Editing an antibody against a SiaC family protein

The target is a SiaC family regulatory phosphoprotein domain-containing protein from Betaproteobacteria.

Target sequence: MQALHIPATKETPEVRLDPVNMSFHLSGESYPENAMAFYAPVRASLQSFLESPAVGSGVQAHFNLRYFNSASTKLIRALVGMLQQKAAEGIRIVAHWHHDPDDDMMAEFGADLKDEFDAIEFNLVASETV

Starting antibody Fv, with heavy (HC) and light (LC) chains each numbered sequentially: VH: QVQLVQSGAEVKKPGSSVKVSCKASGGDFFRYAYHWVRQAPGQGLEWIGRIFLIMDITNYNQKFKGRATITADKSTSTAYMELSSLRSEDTAVYYCARGRRYSSRYLAYWGQGTLVTVSS VL: QIQLTQSPSSLSASVGDRVTITCSASSSVRRVYWYQQKPGKAPKAWIYYTNNLQSGVPSRFSGSGSGTDYTLTISSLQPEDFATYYCQQGRSGLPTFGGGTKVEIK

Backbone model:
């Protein structure tokens, strides 16, 4: 159960796994040239994190994405699916999906995730992005 | 100060193709969705499709899939719509429209329209 | 896929009248958009997210609704409001338009 921090770039999001606060953060823009390569260590680290007994106290997930391409969509959905699997096992998972009030694409994508992943306490948060 | 300037009117024969251009100003071409909508004489609005480069998506109304091709040239800030196998019922004004930042569905800014007439 | 039915298809009203036009969806949508089009001109974006006025739209216009039923209201019709109004939805990423409502001033 190790902390993870991948800094944001113009084409890839910031990723944070914080075992002290039991939180996962994905923020920024995601259109990497090779989405599988970028997300592979993220998925591996999240899987290891979610297998820890410490998740019994609950997990917070924060998504603050402005843009992502179709390849990233599949991988982001897979990350949320990993959270859903743990929530279905009885672990409290709280997810915050941030979107700009005027961002109909992010608002609709978050709403679709909320509908699909019903074991997660999935909150849609309308807030200004920078 | 978004401006969308479309190519001029076209007269085409049935069975041919037309390619309409839409040059965008205001910068950041890569980050906006560009839509194509047509309006036959005396009729309503009909969505054809869109291209959204940052999202790496191109979507079509199923009615036009196979005949419509939407492309974009980032270097010239120009979107294109090509419609093949033209028929008389394709006679319409063809509009391009751009979304707002962070929007894929709202047609916030519209070009002046391009009349395409298909006649034998 | 999601069909939008506008009512009425056309109407005539006097300056100062309250005008309401409706947009009904074949299944639930989360929001609609409205466009104004004058004869011979391109459409203009008018109302977004059901009830937010586009910049420059007069305050006599309003939008409301939820689920399958949405409205555009003009509280006191003015001569410059002569136009056709279209509603639009975009659920599932595929925009569809209503058939339009033509507003004529007597």

All structures and outcomes here come from computation, and none has been measured at the bench.

Mutant 1. HC Phe52Leu replaces an aromatic ring in CDR-H2, and HC Arg105Tyr removes a positive charge from CDR-H3. What the old residues touch is unknown, because the starting antibody, our first working design, cannot be placed reliably on the target. The pair yields a binder predicted to grip less firmly. Its placement is also uncertain, so no contact explains the loss.

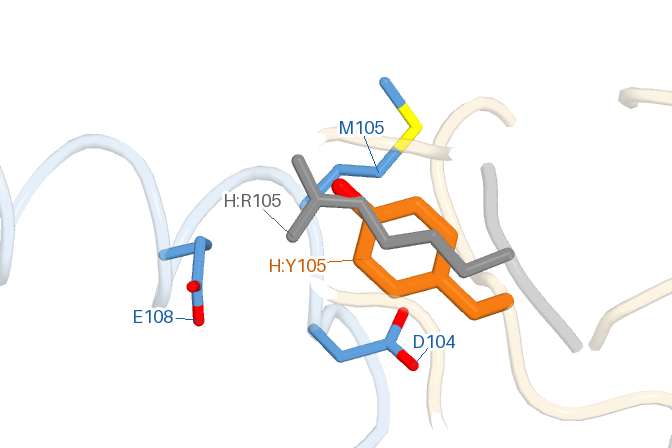
HC Arg105Tyr, with the old side chain gray, the new one orange, and target Asp104, Met105 and Glu108 blue. Dashes in these pictures mark polar contacts in a single prediction; the description keeps to bonds found in a majority of the models.

Mutant 2. HC Arg105Tyr now comes with HC Arg31Lys in CDR-H1, another position with no known partners. In a word, the prediction is worse. Lysine keeps arginine's charge with fewer hydrogen-bond donors, but without a dependable structure we cannot tell whether that matters.

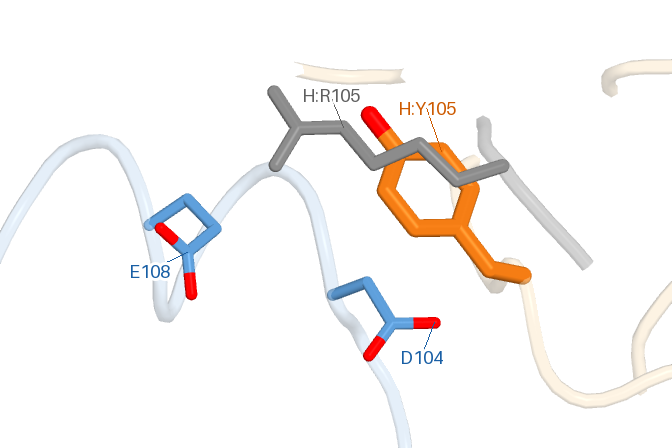
HC Arg105Tyr beside target Asp104 and Glu108.

Mutant 3. HC Met55Gln makes a hydrophobic CDR-H2 residue polar, again alongside HC Arg105Tyr. Swapped into the working design, these edits impair predicted binding. The complex remains too uncertain to suggest why.

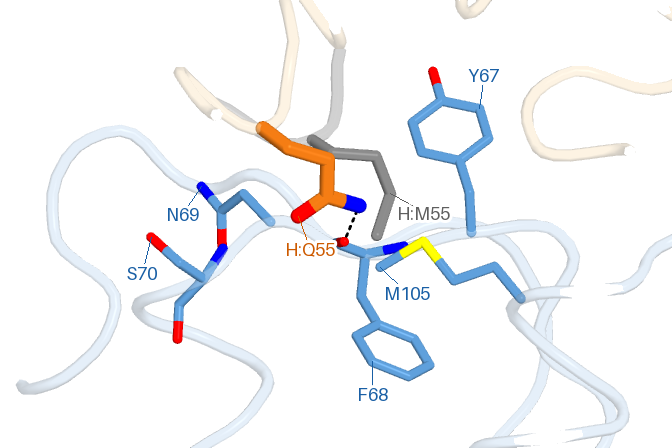
HC Met55Gln with target Tyr67, Phe68, Asn69, Ser70 and Met105.

Mutant 4. LC Arg91Gln neutralizes a CDR-L3 arginine whose contacts are unknown. This yields a binder expected to hold the target less firmly than the working design. Losing positive charge could weaken attraction to an acidic target, though no trustworthy structure supports that inference.

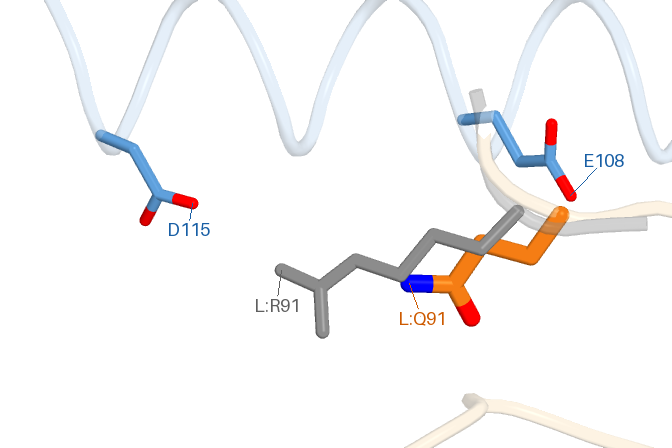
LC Arg91Gln with target Glu108 and Asp115.

Mutant 5. HC Arg31Lys and HC Phe52Leu are combined, with HC Arg105 left in place. Summed up in a word, the computed result is worse. Both edits preserve broad chemical character, and no clear binding arrangement emerges to explain the decline.

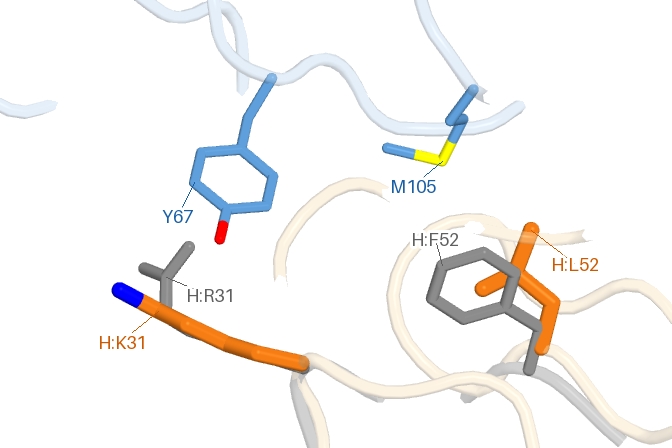
HC Phe52Leu and HC Arg31Lys with target Tyr67 and Met105, the old binder laid onto the new pose.

Mutant 6. HC Met55Arg adds a positive charge to CDR-H2, while LC Gln54Glu adds a negative one to CDR-L2. Introduced together, they weaken modelled binding. The contacts again cannot be read, and the starting antibody remains the working design.

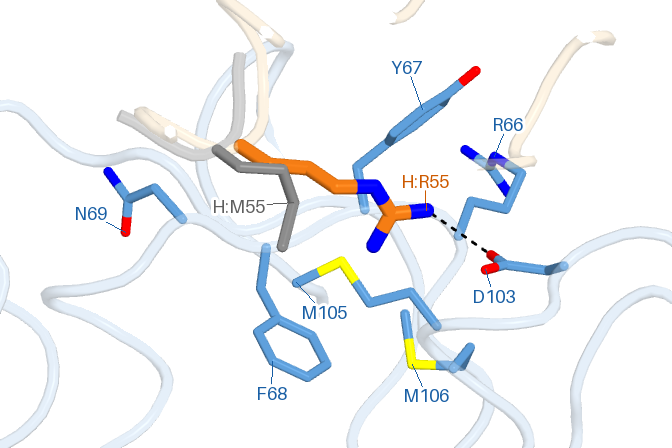
HC Met55Arg with target residues including Tyr67, Asp103, Met105 and Met106.

Mutant 7. HC Arg105Tyr is paired with LC Asn52Lys in CDR-L2; neither old residue has established contacts. The resulting binder is predicted to grip more firmly, and both edits enter the working design. The complex can now be interpreted. HC Tyr105 hydrogen-bonds through its backbone to target Asp104 and lies against target Asp104, Met105 and Glu108. LC Lys52 makes no consistent contact, though its charge may suit this acidic surface from a distance. It is tempting to credit the tyrosine, but it also appears in three losing mutants, so the gain belongs to the pair.

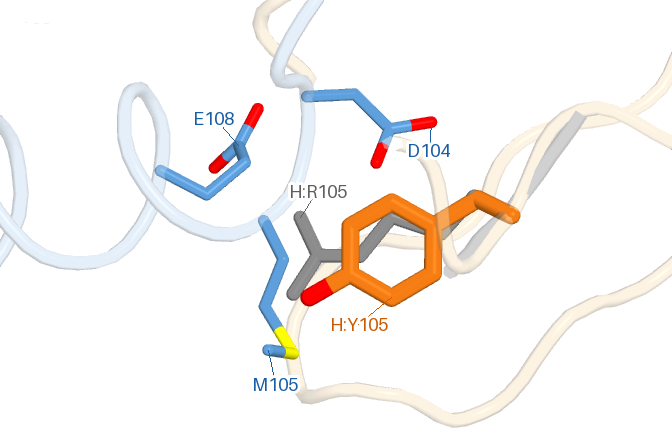
HC Arg105Tyr alongside target Asp104, Met105 and Glu108.

Mutant 8. HC Tyr105Phe removes that tyrosine's hydroxyl, and LC Tyr49Glu replaces a residue that hydrogen-bonds to the target backbone from Pro101 through Asp104 while resting on target Pro101, Asp102 and Asp104. The predicted verdict is far worse. The antibody no longer has a reliable placement. Putting a carboxylate beside a run of aspartates is a plausible cause, but the missing HC hydroxyl may also contribute.

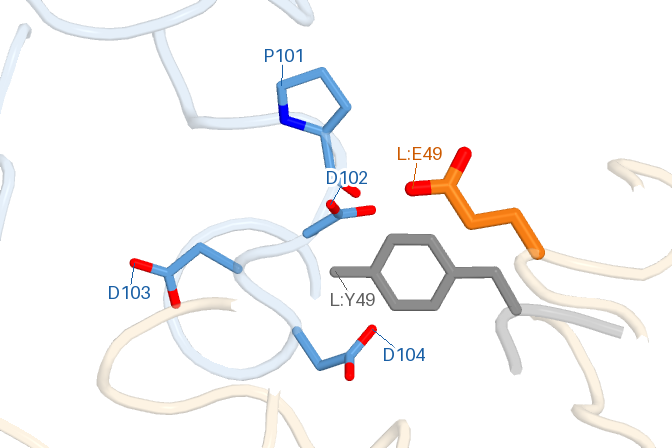
LC Tyr49Glu with target Pro101, Asp102, Asp103 and Asp104.

Mutant 9. HC Tyr105Lys alone replaces the ring lying against target Asp104, Met105 and Glu108. Swapped into the working design, it severely impairs predicted binding. No dependable complex remains. Although nearby acids might seem to invite lysine, this position probably needs a ring's broad packing surface, which would also fit the uncertain placement of designs with arginine here.

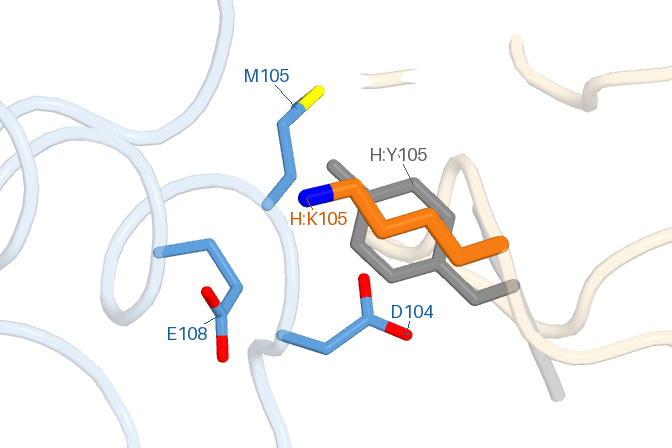
HC Tyr105Lys with target Asp104, Met105 and Glu108.

Mutant 10. HC Ile54Met changes a residue nestled against target Tyr31 and Tyr67, and LC Arg31Lys changes one that forms a salt bridge with target Glu108. Together they yield a binder expected to grip far less firmly than the working design. The new contacts cannot be assigned. Isoleucine's branched shape, arginine's flat guanidinium group or both may matter beyond simple hydrophobicity and charge.

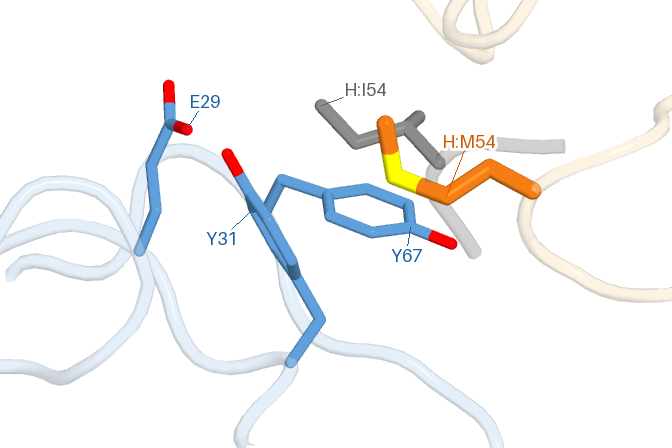
HC Ile54Met with target Glu29, Tyr31 and Tyr67.

Mutant 11. HC Tyr102Pro replaces a CDR-H3 tyrosine that touches target Tyr67, Asp100 and Asp103 and hydrogen-bonds to target Thr129. In a word, the prediction is better, and proline joins the working design. It keeps only the Tyr67 contact, but neighboring HC Arg101 now meets target Asp100 and Asp102, forming a salt bridge with Asp100. Meanwhile, HC Met55 loses its packing against target Tyr67 and Met105, and HC Ser103 loses a hydrogen bond to target Asp104. Proline restricts the backbone, so it may hold the loop in a shape that presents the arginine to the acids.

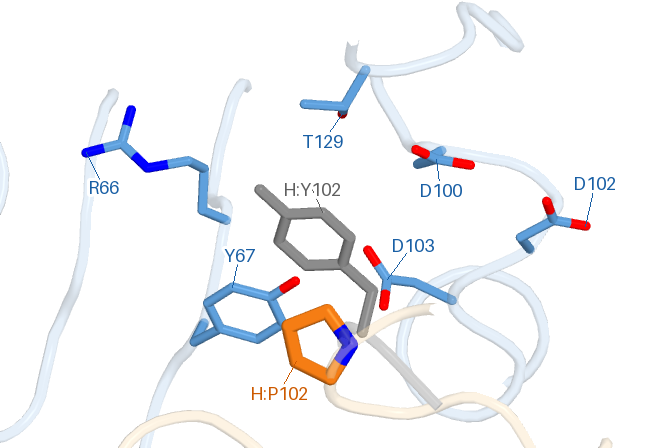
HC Tyr102Pro with target Arg66, Tyr67, Asp100, Asp102, Asp103 and Thr129.

Mutant 12. HC Phe52Leu removes a ring resting on target Met105, and HC Ile54Leu moves the branch point of the side chain touching target Tyr31 and Tyr67. Placed in the working design, the edits boost modelled binding, and both are kept. HC Leu52 has no lasting contact, while HC Leu54 retains both tyrosines. HC Met55 regains target Met105, and HC Arg101 adds a salt bridge to target Asp102. In exchange, HC Phe30 leaves target Tyr31, and HC Ser103 loses its hydrogen bonds to the backbone of target Asp104. The smaller residue at HC 52 may make room for HC Met55, but neither edit is tested alone, and Phe52Leu also appears in losing mutants 1 and 5.

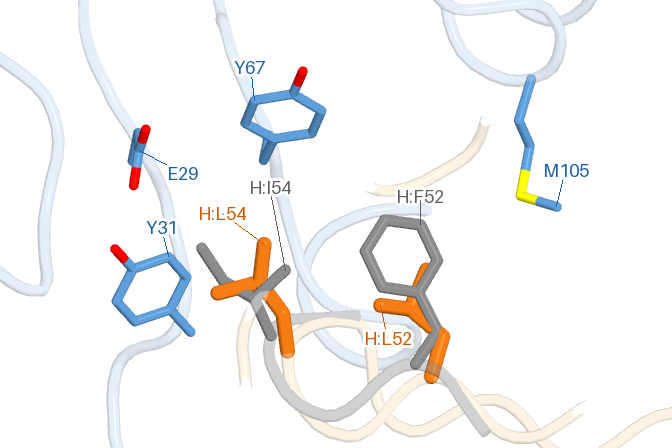
HC Ile54Leu and HC Phe52Leu with target Glu29, Tyr31, Tyr67 and Met105.

Mutant 13. HC Arg100Asn replaces a salt-bridge partner of target Asp102, and LC Tyr33Lys replaces a hydrogen-bond partner of target Asp104. The pair yields a binder predicted to hold less firmly, so neither is kept. HC Asn100 hydrogen-bonds to target Asp102, and LC Lys33 forms a salt bridge with target Asp104. Despite some new contacts elsewhere, HC Arg101 loses its bridge to target Asp102, and HC Met55 loses target Ser70 and Met106. The new charge pairing probably cannot repay those losses.

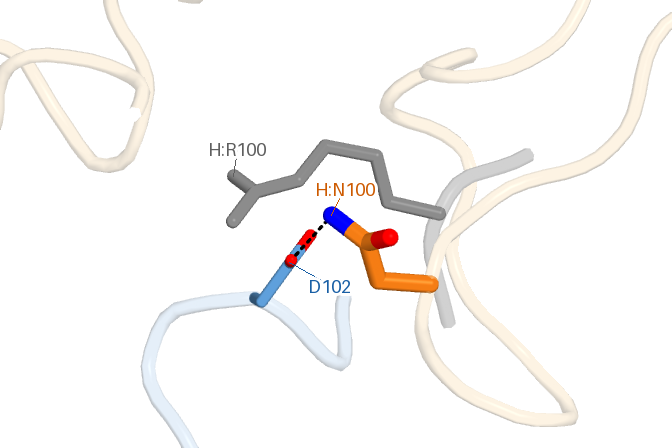
HC Arg100Asn beside target Asp102.

Mutant 14. HC Ser103Asn enlarges a serine that hydrogen-bonds to target Asp103 through both side chain and backbone, and also touches target Met105 and pairs with its backbone. Put briefly, the computed outcome is far worse, and serine stays. The mutant cannot be positioned reliably. Asparagine is also polar, so the likely trouble is its size or geometry where the two backbones come close.

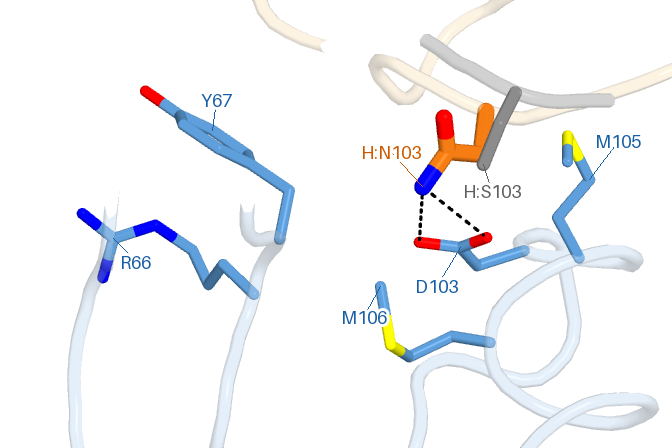
HC Ser103Asn with target Arg66, Tyr67, Asp103, Met105 and Met106.

The best design overall is mutant 12, carrying HC Phe52Leu, Ile54Leu, Tyr102Pro and Arg105Tyr, plus LC Asn52Lys. It is predicted to bind far better than the starting antibody, although confidence in its interface is only moderate.

Final sequence: VH: QVQLVQSGAEVKKPGSSVKVSCKASGGDFFRYAYHWVRQAPGQGLEWIGRILLLMDITNYNQKFKGRATITADKSTSTAYMELSSLRSEDTAVYYCARGRRPSSYYLAYWGQGTLVTVSS VL: QIQLTQSPSSLSASVGDRVTITCSASSSVRRVYWYQQKPGKAPKAWIYYTNKLQSGVPSRFSGSGSGTDYTLTISSLQPEDFATYYCQQGRSGLPTFGGGTKVEIK

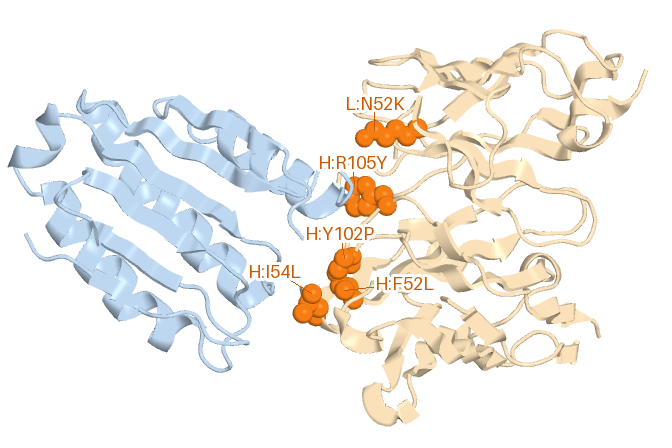
The whole final complex, with the target pale blue, the binder pale orange and side chains that differ from the start as orange spheres.

The predictions favor a binder that meets the target's acidic stretch, Asp100 to Glu108, with well-placed arginines and hydrogen-bonding groups. In the final model, HC Arg100 pairs with target Asp102, HC Arg101 with target Asp100 and Asp102, and LC Arg31 with target Asp104, while LC Tyr33 and Tyr49 add hydrogen bonds. Outside that stretch, HC Arg31 pairs with target Glu29. CDR-H3 fares best with rigid proline at HC 102, small serine at HC 103 and aromatic tyrosine at HC 105. Aliphatic side chains cover the nonpolar surface: HC Leu54 on target Tyr31 and Tyr67, and HC Met55 and Ile57 on target Met105.

The predictions argue most directly against lysine at HC 105, asparagine at HC 103 and, in the starting antibody, glutamine at LC 91. Paired edits also caution against an acid at LC 49, against giving up the salt bridges to target Asp102, and against assuming that a chemically similar replacement is harmless.